# An antibody Fv at the surface loops of a Helicobacter thioesterase

## The starting complex

The starting design is an antibody Fv that sits mainly on loops of a thioesterase from an unclassified Helicobacter. Nothing here is measured: the structures and all effects on binding are computed.

Target sequence: MDEITNTALSERNIALDINTKLAGELTHMSTGVAHLNFTPTEDMRLDNRLVSSGFIFNSASFCALSAVNKRNSLVIGADIKFLAPIELGYTIKFKANALQDDTKKIEVQVEGFLLDIKVFYGMFYIAVFDKGIFKLKKGES

Starting Fv: VH: QVQLQQSGAELVRPGTSVKVSCKASGYDFTDFAIEWIKQRPGQGLEWIGVIFPSSGKTNYNEKFRVKATLTADKSSSTAYMQLSSLTSDDSAVYFCARTPYAYWGQGTLVTVSA VL: DIVMTQAAPSVPVTPGESVSISCRSSKSLQNFFGVNNLFWFLQRPGQSPQVLIYRGSLRQSGVPDRFSGSGSGTAFTLRISRVEAEDVGVYYCMQGLQEPFTFGSGTRLEIK

Predicted complex (target, then binder):
Amino acid sequence: MDEITNTALSERNIALDINTKLAGELTHMSTGVAHLNFTPTEDMRLDNRLVSSGFIFNSASFCALSAVNKRNSLVIGADIKFLAPIELGYTIKFKANALQDDTKKIEVQVEGFLLDIKVFYGMFYIAVFDKGIFKLKKGES
Amino acid sequence: QVQLQQSGAELVRPGTSVKVSCKASGYDFTDFAIEWIKQRPGQGLEWIGVIFPSSGKTNYNEKFRVKATLTADKSSSTAYMQLSSLTSDDSAVYFCARTPYAYWGQGTLVTVSA
Amino acid sequence: DIVMTQAAPSVPVTPGESVSISCRSSKSLQNFFGVNNLFWFLQRPGQSPQVLIYRGSLRQSGVPDRFSGSGSGTAFTLRISRVEAEDVGVYYCMQGLQEPFTFGSGTRLEIK
């Protein structure tokens, strides 16, 4: 499907096999935009009630890929900050905004909120591959 | 719907033990912690401790570390609190709650009577 | 242990008016990032406690906006505007900063 505007959540083009229990649930998608709700669970703990930051990053990464919503895309880098501790059972809303529309490299701003408090910020760098990730070395220039 | 259903009232003798159950439904039991809270008649609330059902790890209020033992059975989605060496000071309503406290059991009255 | 103090054991209120309930802690409940680890609960007669506010000012889902929390550090206030008969019960604050989590002694709201 070539559609990248007003995409129904069930019809997205990327992250089809993601474990939404680990990564969160999308609540909105449109051209260059994605919103996601993430509620950390016990298996995501660092110590006691504190959530390991890698799971926060995983949800933000999923949100970023969803904002791009292109087949054969992959996060290839990120500049991120964890702005507050996250505890078990609190829901974070992620908001992603892609800065380019139709390029092979896309920068995506991702912010995470606990209600009104920003707890995460990141710039994600996403590559889009025309023929699939594993085919680029043999014939694509 | 998320629900915590506690076992019924207990009337027990001093020096014995009692086990209160808290059965979870409406969510994956291993996803969130279960906290236990004591309320004596006409008195405030005391935090007893927490259990993390996936690992079985527990943390206790030091006041209750010898008195209370928290366990969880993943197969039945049930948390348990055992109170040992019962005295009249243990007579109270005991609540289970899911972190971070949006869902509470209905409470279990424990009465210790000679 | 962090001591939580609710100085008023009861507060009378006329239905339709507003009331404030105070809570103080023996130690700042603010973490490094400025987040206040303070809960407010309501326990209605014969019921389990019900969370109203977490992190000092964030309303739990389904709690009416006439309940609001404010304050920071060691001093916190729960405000109830347009008090209704179903607001009768005991209000507790609790700190969630460090274990053992500890509660205030409670403030009973009484309708005149």
């Amino acid at each position: 499907m070539d559609e990248i505007t007003n995409t129904a959540l069930s019809e997205r083009n990327i992250a089809l096999d993601i474990n939404t229990k680990l990564a969160g649930e999308l609540t909105h998608m449109s051209t260059g935009v994605a919103h996601l709700n993430f509620t950390p669970t016990e298996d995501m703990r660092l110590d006691n009630r504190l959530v390991s930051s890698g799971f926060i990053f995983n949800s933000a990464s999923f949100c970023a890929l969803s904002a791009v919503n292109k087949r054969n895309s992959l996060v290839i880098g990120a500049d991120i900050k964890f702005l507050a501790p996250i505890e078990l059972g609190y829901t974070i809303k992620f908001k992603a905004n892609a800065l380019q529309d139709d390029t092979k490299k896309i920068e995506v701003q991702v912010e995470g909120f606990l209600l009104d408090i920003k707890v995460f910020y990141g710039m994600f760098y996403i590559a889009v591959f025309d023929k699939g990730i594993f085919k680029l070395k043999k014939g694509e220039s | 719907q998320v629900q915590l259903q506690q076992s019924g009232a207990e009337l027990v003798r001093p020096g014995t033990s009692v086990k209160v159950s808290c059965k979870a439904s409406g969510y994956d039991f291993t996803d969130f912690a279960i906290e236990w809270i004591k309320q004596r008649p006409g008195q405030g609330l005391e935090w007893i401790g927490v259990i993390f059902p996936s690992s079985g790890k527990t943390n206790y209020n030091e006041k209750f570390r010898v008195k209370a033992t928290l366990t969880a059975d993943k197969s039945s989605s049930t948390a348990y609190m055992q109170l040992s060496s019962l005295t009249s000071d243990d007579s109270a309503v005991y609540f289970c709650a899911r972190t971070p406290y949006a869902y509470w059991g209905q409470g279990t009255l424990v009465t210790v009577s000679a | 242990d962090i001591v939580m103090t609710q100085a008023a054991p009861s507060v009378p209120v006329t239905p339709g008016e507003s009331v404030s309930i105070s809570c103080r802690s023996s130690k700042s409940l603010q973490n490094f990032f400025g987040v206040n680890n303070l809960f407010w609960f309501l326990q209605r007669p014969g019921q389990s406690p019900q969370v109203l506010i977490y992190r000092g000012s964030l309303r739990q889902s389904g709690v009416p906006d006439r309940f609001s929390g404010s304050g920071s550090g060691t001093a916190f206030t729960l405000r109830i505007s347009r008090v209704e008969a179903e607001d009768v019960g005991v209000y507790y604050c609790m700190q969630g900063l460090q274990e053992p989590f500890t509660f205030g002694s409670g403030t009973r709201l009484e309708i005149k």

Binder residues are marked HC (heavy chain) or LC (light chain), and unmarked residues belong to the target. Numbering runs sequentially along each chain, not by an antibody scheme.

CDR-H1 and CDR-H2 meet the target stretch from Thr39 to Arg49, where HC Phe52 lies against Glu42, Arg45, Asn48 and Arg49. HC Glu35 and LC Glu99 form salt bridges with Arg49, as HC Asp28 and HC Asp31 do with the helical Lys21. HC Pro100 rests on Gly89 and Tyr90. The light chain covers a more hydrophobic surface, with LC Phe33 on Leu83, Ala84 and Pro85, and CDR-L2 on Leu114 and Leu115.

## The heavy chain around Glu42 and Arg49

The first mutant combines HC Phe52 to Tyr, HC Ser54 to Tyr, LC Phe33 to Glu and LC Leu58 to Gln, and is a far poorer predicted binder than the start. It cannot be placed reliably on the target, so only the old contacts offer clues. HC Ser54 hydrogen-bonds to Glu42 and Asp43, where a ring may not fit, and both light-chain substitutions put polar groups at hydrophobic contacts. No single cause is isolated.

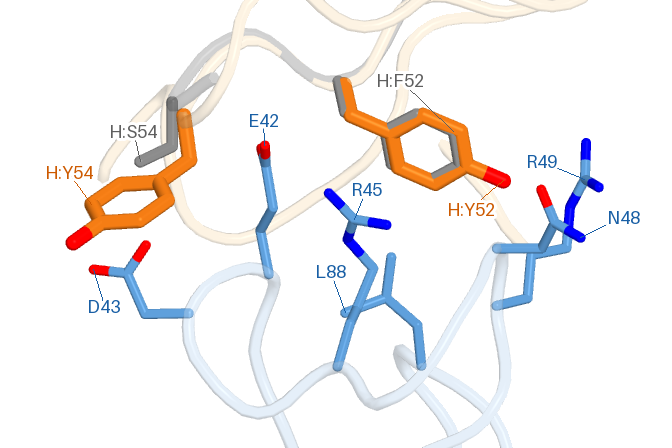
HC Phe52 to Tyr and HC Ser54 to Tyr are laid onto the starting pose near Glu42, Asp43 and Arg45, with old side chains gray, new ones orange and target residues blue. Here and below, any dashes link polar atoms that lie close in one sampled model; the discussion ignores those that don't recur across predictions.

With HC Ala33 to Pro alone, the modelled interface improves. Alanine only grazes Leu88, whereas proline sits against both Leu88 and Glu42, probably filling space while stiffening CDR-H1. HC Phe32 and HC Phe52 give up their contacts with Leu88, and HC Ser54 gains a hydrogen bond to Glu42 as HC Ser55 loses one. This mutant becomes the best design so far.

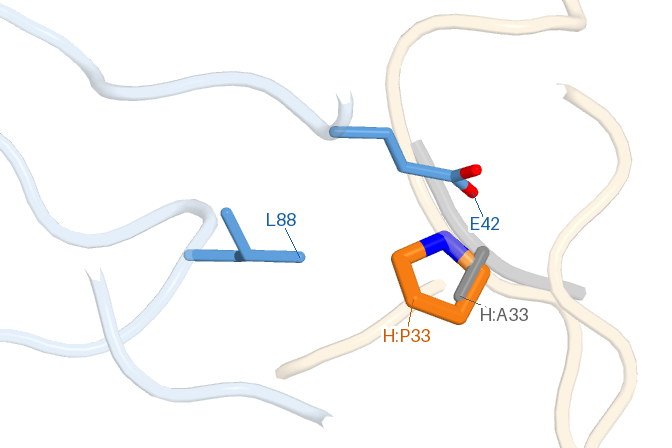
HC Ala33 to Pro is shown with Glu42 and Leu88.

Adding HC Phe52 to Tyr, HC Pro53 to Thr and LC Asn31 to Asp sends computed binding up. HC Thr53 hydrogen-bonds to Glu42 through both backbone and side chain, whereas proline, with no amide hydrogen or hydroxyl, hardly reaches it. HC Tyr52 keeps the ring's contacts with Glu42, Arg45 and Asn48, and LC Asp31 remains at the edge of Pro85. The new hydrogen bonds are a plausible cause, although the threonine is not tested alone. All three substitutions are carried forward.

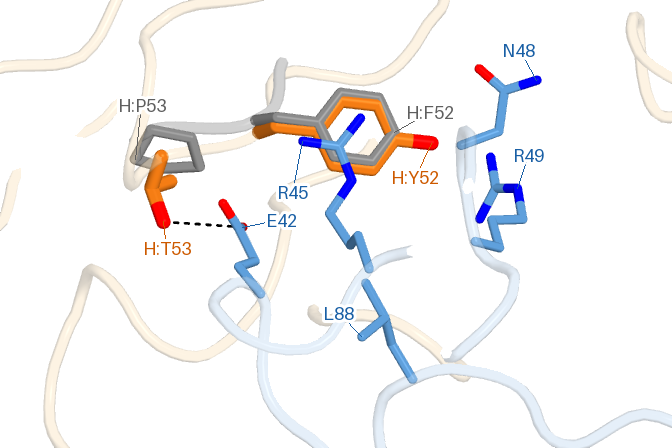
HC Phe52 to Tyr and HC Pro53 to Thr appear beside Glu42, Arg45, Asn48 and Arg49.

HC Val50 to Phe is predicted to be deleterious and is dropped. The ring makes fuller contact with Arg49 than valine does, and LC Arg55 gains a salt bridge to Glu87. However, LC Glu99 loses its bridge to Arg49, and both HC Tyr52 and HC Asn59 lose Asn48. The added bulk seems to disturb a polar network.

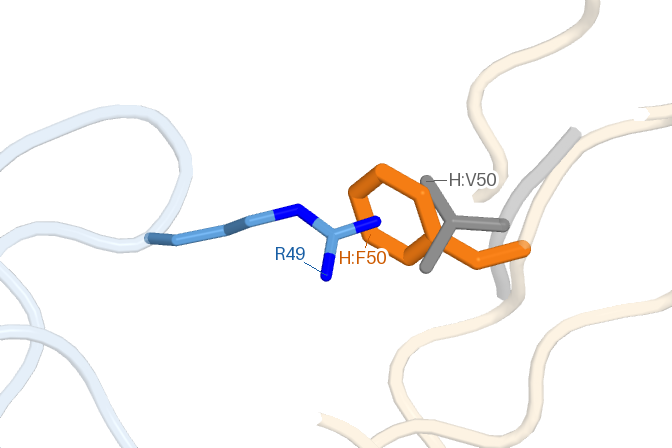
HC Val50 to Phe is drawn next to Arg49.

HC Ser55 to Lys leaves computed binding about the same. Serine only skims Glu42 and Arg45, and lysine only Glu42, without forming a salt bridge. A nearby opposite charge apparently offers little unless the two pair up. The best design so far is unchanged.

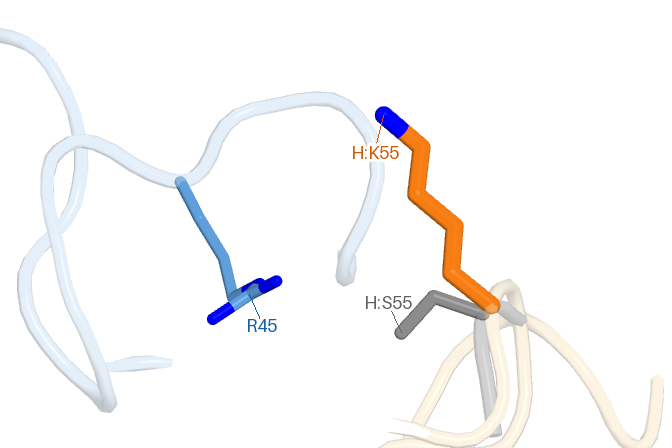
HC Ser55 to Lys is shown with Arg45.

## CDR-H3, CDR-L1 and the loop from Leu83 to Tyr90

A mutant with HC Thr99 to Asp, HC Pro100 to Ile, LC Phe33 to Trp and LC Val35 to Tyr comes out behind in the prediction and is not kept. LC Trp33 covers the same residues as phenylalanine, LC Tyr35 reaches Ala84 and Ile117, and HC Asp99 meets Gly89. But HC Ile100 loses proline's hold on Gly89 and Tyr90, although HC Tyr101 picks up the latter. LC Arg55 also loses Leu114 and a hydrogen bond to the Pro85 backbone. These losses may outweigh what the larger rings add.

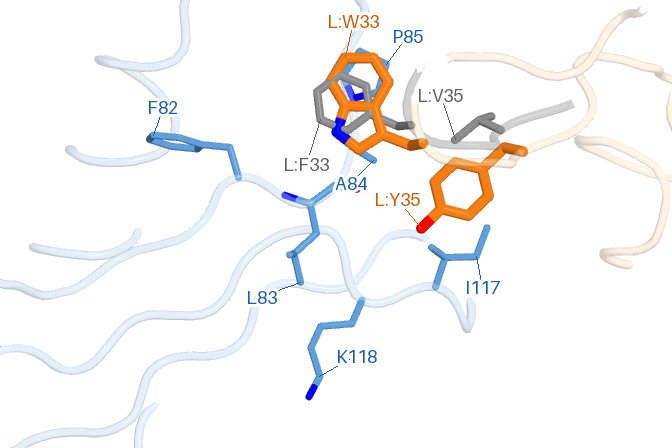
LC Phe33 to Trp and LC Val35 to Tyr face Leu83, Ala84, Pro85 and Ile117.

Together, HC Asp28 to Thr, HC Ser55 to Lys, HC Ala102 to Asp and LC Asn37 to His give a better predicted binder, and all four are retained. Their own contacts do not explain it: HC Thr28 gives up a salt bridge to Lys21, HC Asp102 has no lasting contact, and HC Lys55 and LC His37 only brush the target. The effect may be indirect. LC Arg55 gains a salt bridge to Glu87, while Arg49 exchanges its bridges with HC Glu35 and LC Glu99 for a hydrogen bond to the LC Gly96 backbone.

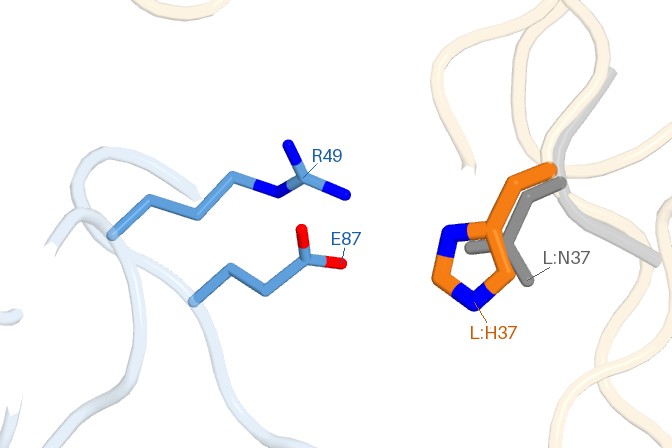
LC Asn37 to His is shown with Arg49 and Glu87.

## Packing positions in both chains

HC Phe32 to Leu is predicted to be neutral and is not adopted. Phenylalanine lies on Thr39, Thr41 and Gly89, while leucine keeps Gly89 and trades the threonines for Leu88. An aromatic ring therefore seems dispensable here.

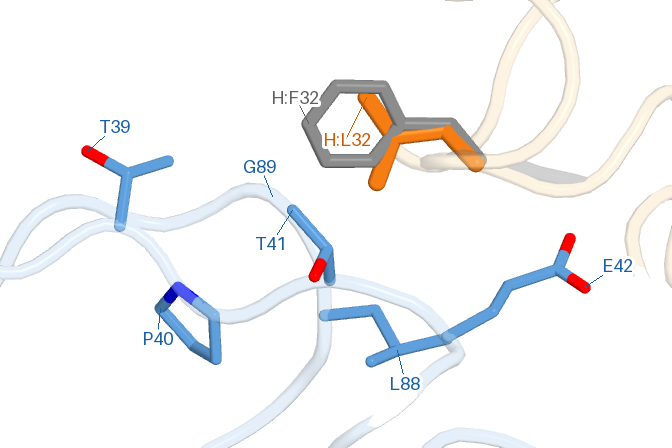
HC Phe32 to Leu appears among Thr39, Thr41, Leu88 and Gly89.

With HC Tyr52 to Pro, the modelled interface deteriorates. Tyrosine spans Glu42, Arg45 and Asn48 and hydrogen-bonds to the Arg49 backbone, whereas proline retains only Arg45. HC Ser54 also shifts a hydrogen bond from Glu42 to Asp43. Proline is probably too short to cover this surface and may reshape CDR-H2, so tyrosine stays.

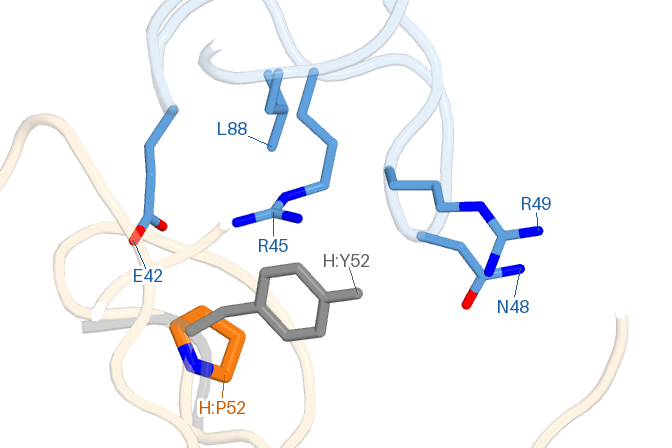
HC Tyr52 to Pro is drawn with Glu42, Arg45, Asn48 and Arg49.

Combining HC Pro33 to Tyr, LC Asp31 to Arg, LC Phe33 to Pro and LC Leu58 to Glu drives computed binding sharply down, and the mutant is discarded. No dependable binding mode emerges. In the best design so far, all four positions make close contacts: HC Pro33 with Glu42 and Leu88, LC Asp31 with Pro85, LC Phe33 with Leu83 through Pro85, and LC Leu58 with Leu114, Leu115 and Ile117. Crowding, a lost ring and a charge on a hydrophobic patch could each contribute.

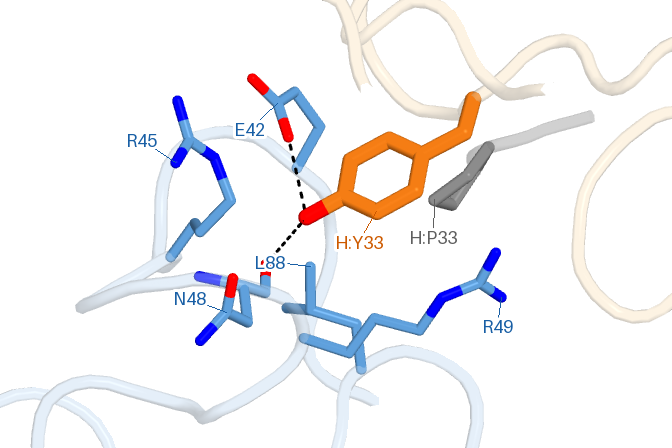
HC Pro33 to Tyr is shown with Glu42, Arg49 and Leu88.

The mutant carrying HC Tyr52 to Met, HC Asn59 to Gly and LC Leu58 to Phe falls far behind in the prediction and is set aside. HC Met52 and LC Phe58 lie against the same residues as their predecessors, but the hydrogen bonds from HC Tyr52 to Arg49 and HC Asn59 to Asn48 disappear. Methionine and glycine may also make CDR-H2 more flexible. The contacts only partly account for so large a drop.

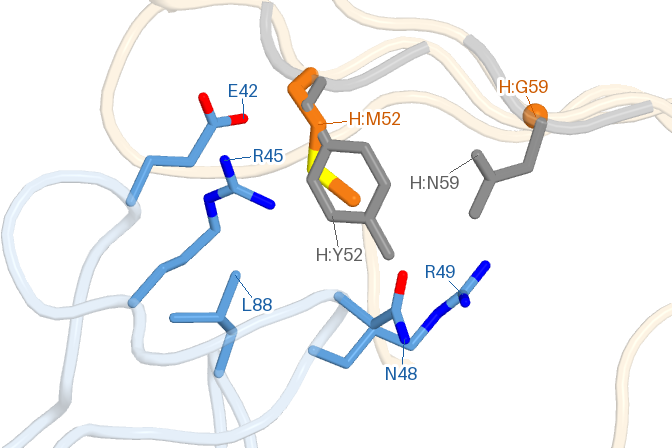
HC Tyr52 to Met and HC Asn59 to Gly appear beside Glu42, Arg45, Asn48 and Arg49.

## The partners of Arg49

Returning HC Tyr52 to Phe makes no appreciable difference to predicted binding. The ring keeps its packing and also meets Arg49. Hydrogen bonds to Arg49 from the tyrosine and LC Gly96 are lost, but HC Glu35 and LC Glu99 regain their salt bridges and HC Thr99 adds a contact. These arrangements seem roughly equivalent, suggesting that the ring matters more than its hydroxyl. The best design so far keeps tyrosine.

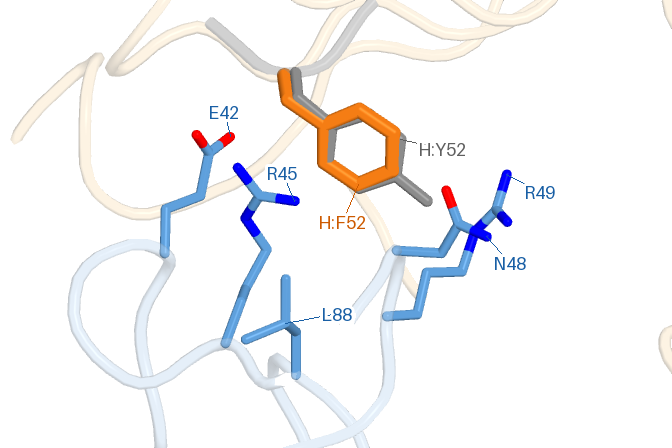
HC Tyr52 to Phe is shown with Glu42, Arg45, Asn48 and Arg49.

LC His37 to Tyr, LC Leu97 to Phe and LC Phe101 to Leu yield a poorer predicted binder, and none is kept. Neither new ring makes a firm contact, and LC Leu101 scarcely reaches Arg49, against which phenylalanine rests. Arg49 also loses its bond to LC Gly96, though it gains HC Glu35 and HC Thr99. Aromatic faces suit arginine's flat guanidinium group, so removing LC Phe101 may contribute.

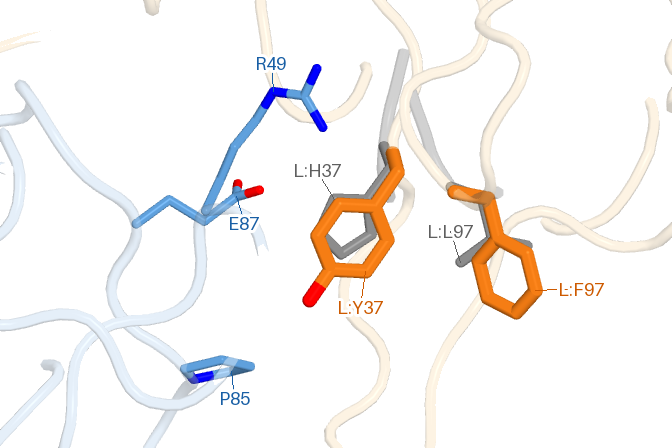
LC His37 to Tyr and LC Leu97 to Phe are drawn with Arg49, Pro85 and Glu87.

With HC Pro33 to Gly, HC Tyr52 to Phe, HC Thr53 to Pro and HC Asp102 to Ala, computed binding goes down. HC Gly33 leaves Glu42 and only grazes Leu88, HC Pro53 lacks both of threonine's hydrogen bonds, and HC Ser54 moves one from Glu42 to Asp43. HC Phe32 and HC Phe52 take over Leu88, and Arg49 swaps LC Gly96 for HC Glu35. Since HC Tyr52 to Phe is neutral alone, the looser hold on Glu42 is a likelier explanation.

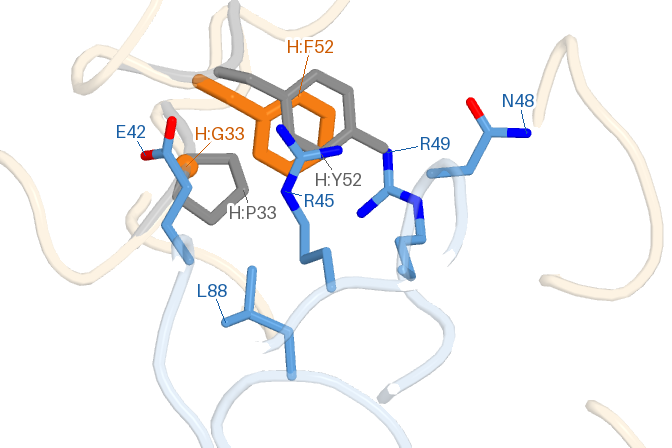
HC Tyr52 to Phe and HC Pro33 to Gly appear with Glu42, Arg45 and Leu88.

## The whole interface

The best design overall carries HC Asp28 to Thr, HC Ala33 to Pro, HC Phe52 to Tyr, HC Pro53 to Thr, HC Ser55 to Lys, HC Ala102 to Asp, LC Asn31 to Asp and LC Asn37 to His. It is a far better predicted binder than the start, with a confidently modelled interface.

Final Fv: VH: QVQLQQSGAELVRPGTSVKVSCKASGYTFTDFPIEWIKQRPGQGLEWIGVIYTSKGKTNYNEKFRVKATLTADKSSSTAYMQLSSLTSDDSAVYFCARTPYDYWGQGTLVTVSA VL: DIVMTQAAPSVPVTPGESVSISCRSSKSLQDFFGVNHLFWFLQRPGQSPQVLIYRGSLRQSGVPDRFSGSGSGTAFTLRISRVEAEDVGVYYCMQGLQEPFTFGSGTRLEIK

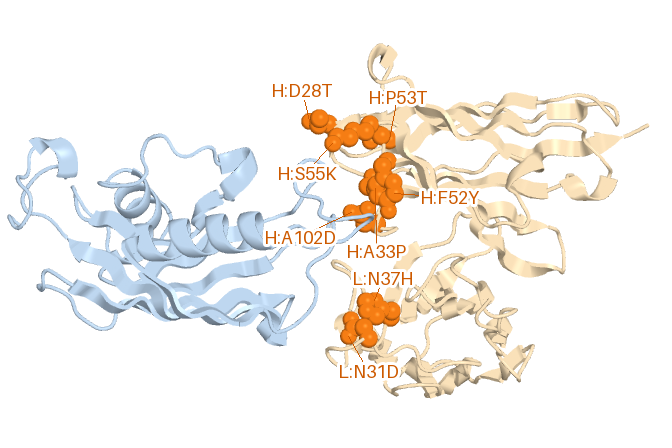
The final complex shows the target in pale blue and the binder in pale orange, with side chains that differ from the start as orange spheres.

The predictions favor a binder that surrounds Glu42 with compact packing and hydrogen bonds. HC Pro33, the only substitution predicted to help on its own, supplies packing, and the small polar HC Thr53 and HC Ser54 supply bonds. They also favor Tyr or Phe at HC position 52, and the best design keeps HC Asn59 on Asn48, HC Asp31 on Lys21 and LC Phe101 on Arg49. Nonpolar side chains appear to suit the remaining surface: HC Pro100 on Gly89 and Tyr90, LC Phe33 on Leu83 through Pro85, and LC Leu58 on Leu114, Leu115 and Ile117. HC position 32 tolerates Phe or Leu, and HC position 55 Ser or Lys.

The predictions disfavor phenylalanine at HC position 50 and proline at HC position 52. Less certainly, because the evidence comes from combined substitutions, they disfavor charged or polar residues at LC positions 33 and 58, large rings at HC positions 33 and 54, and glycine in place of a contacting side chain.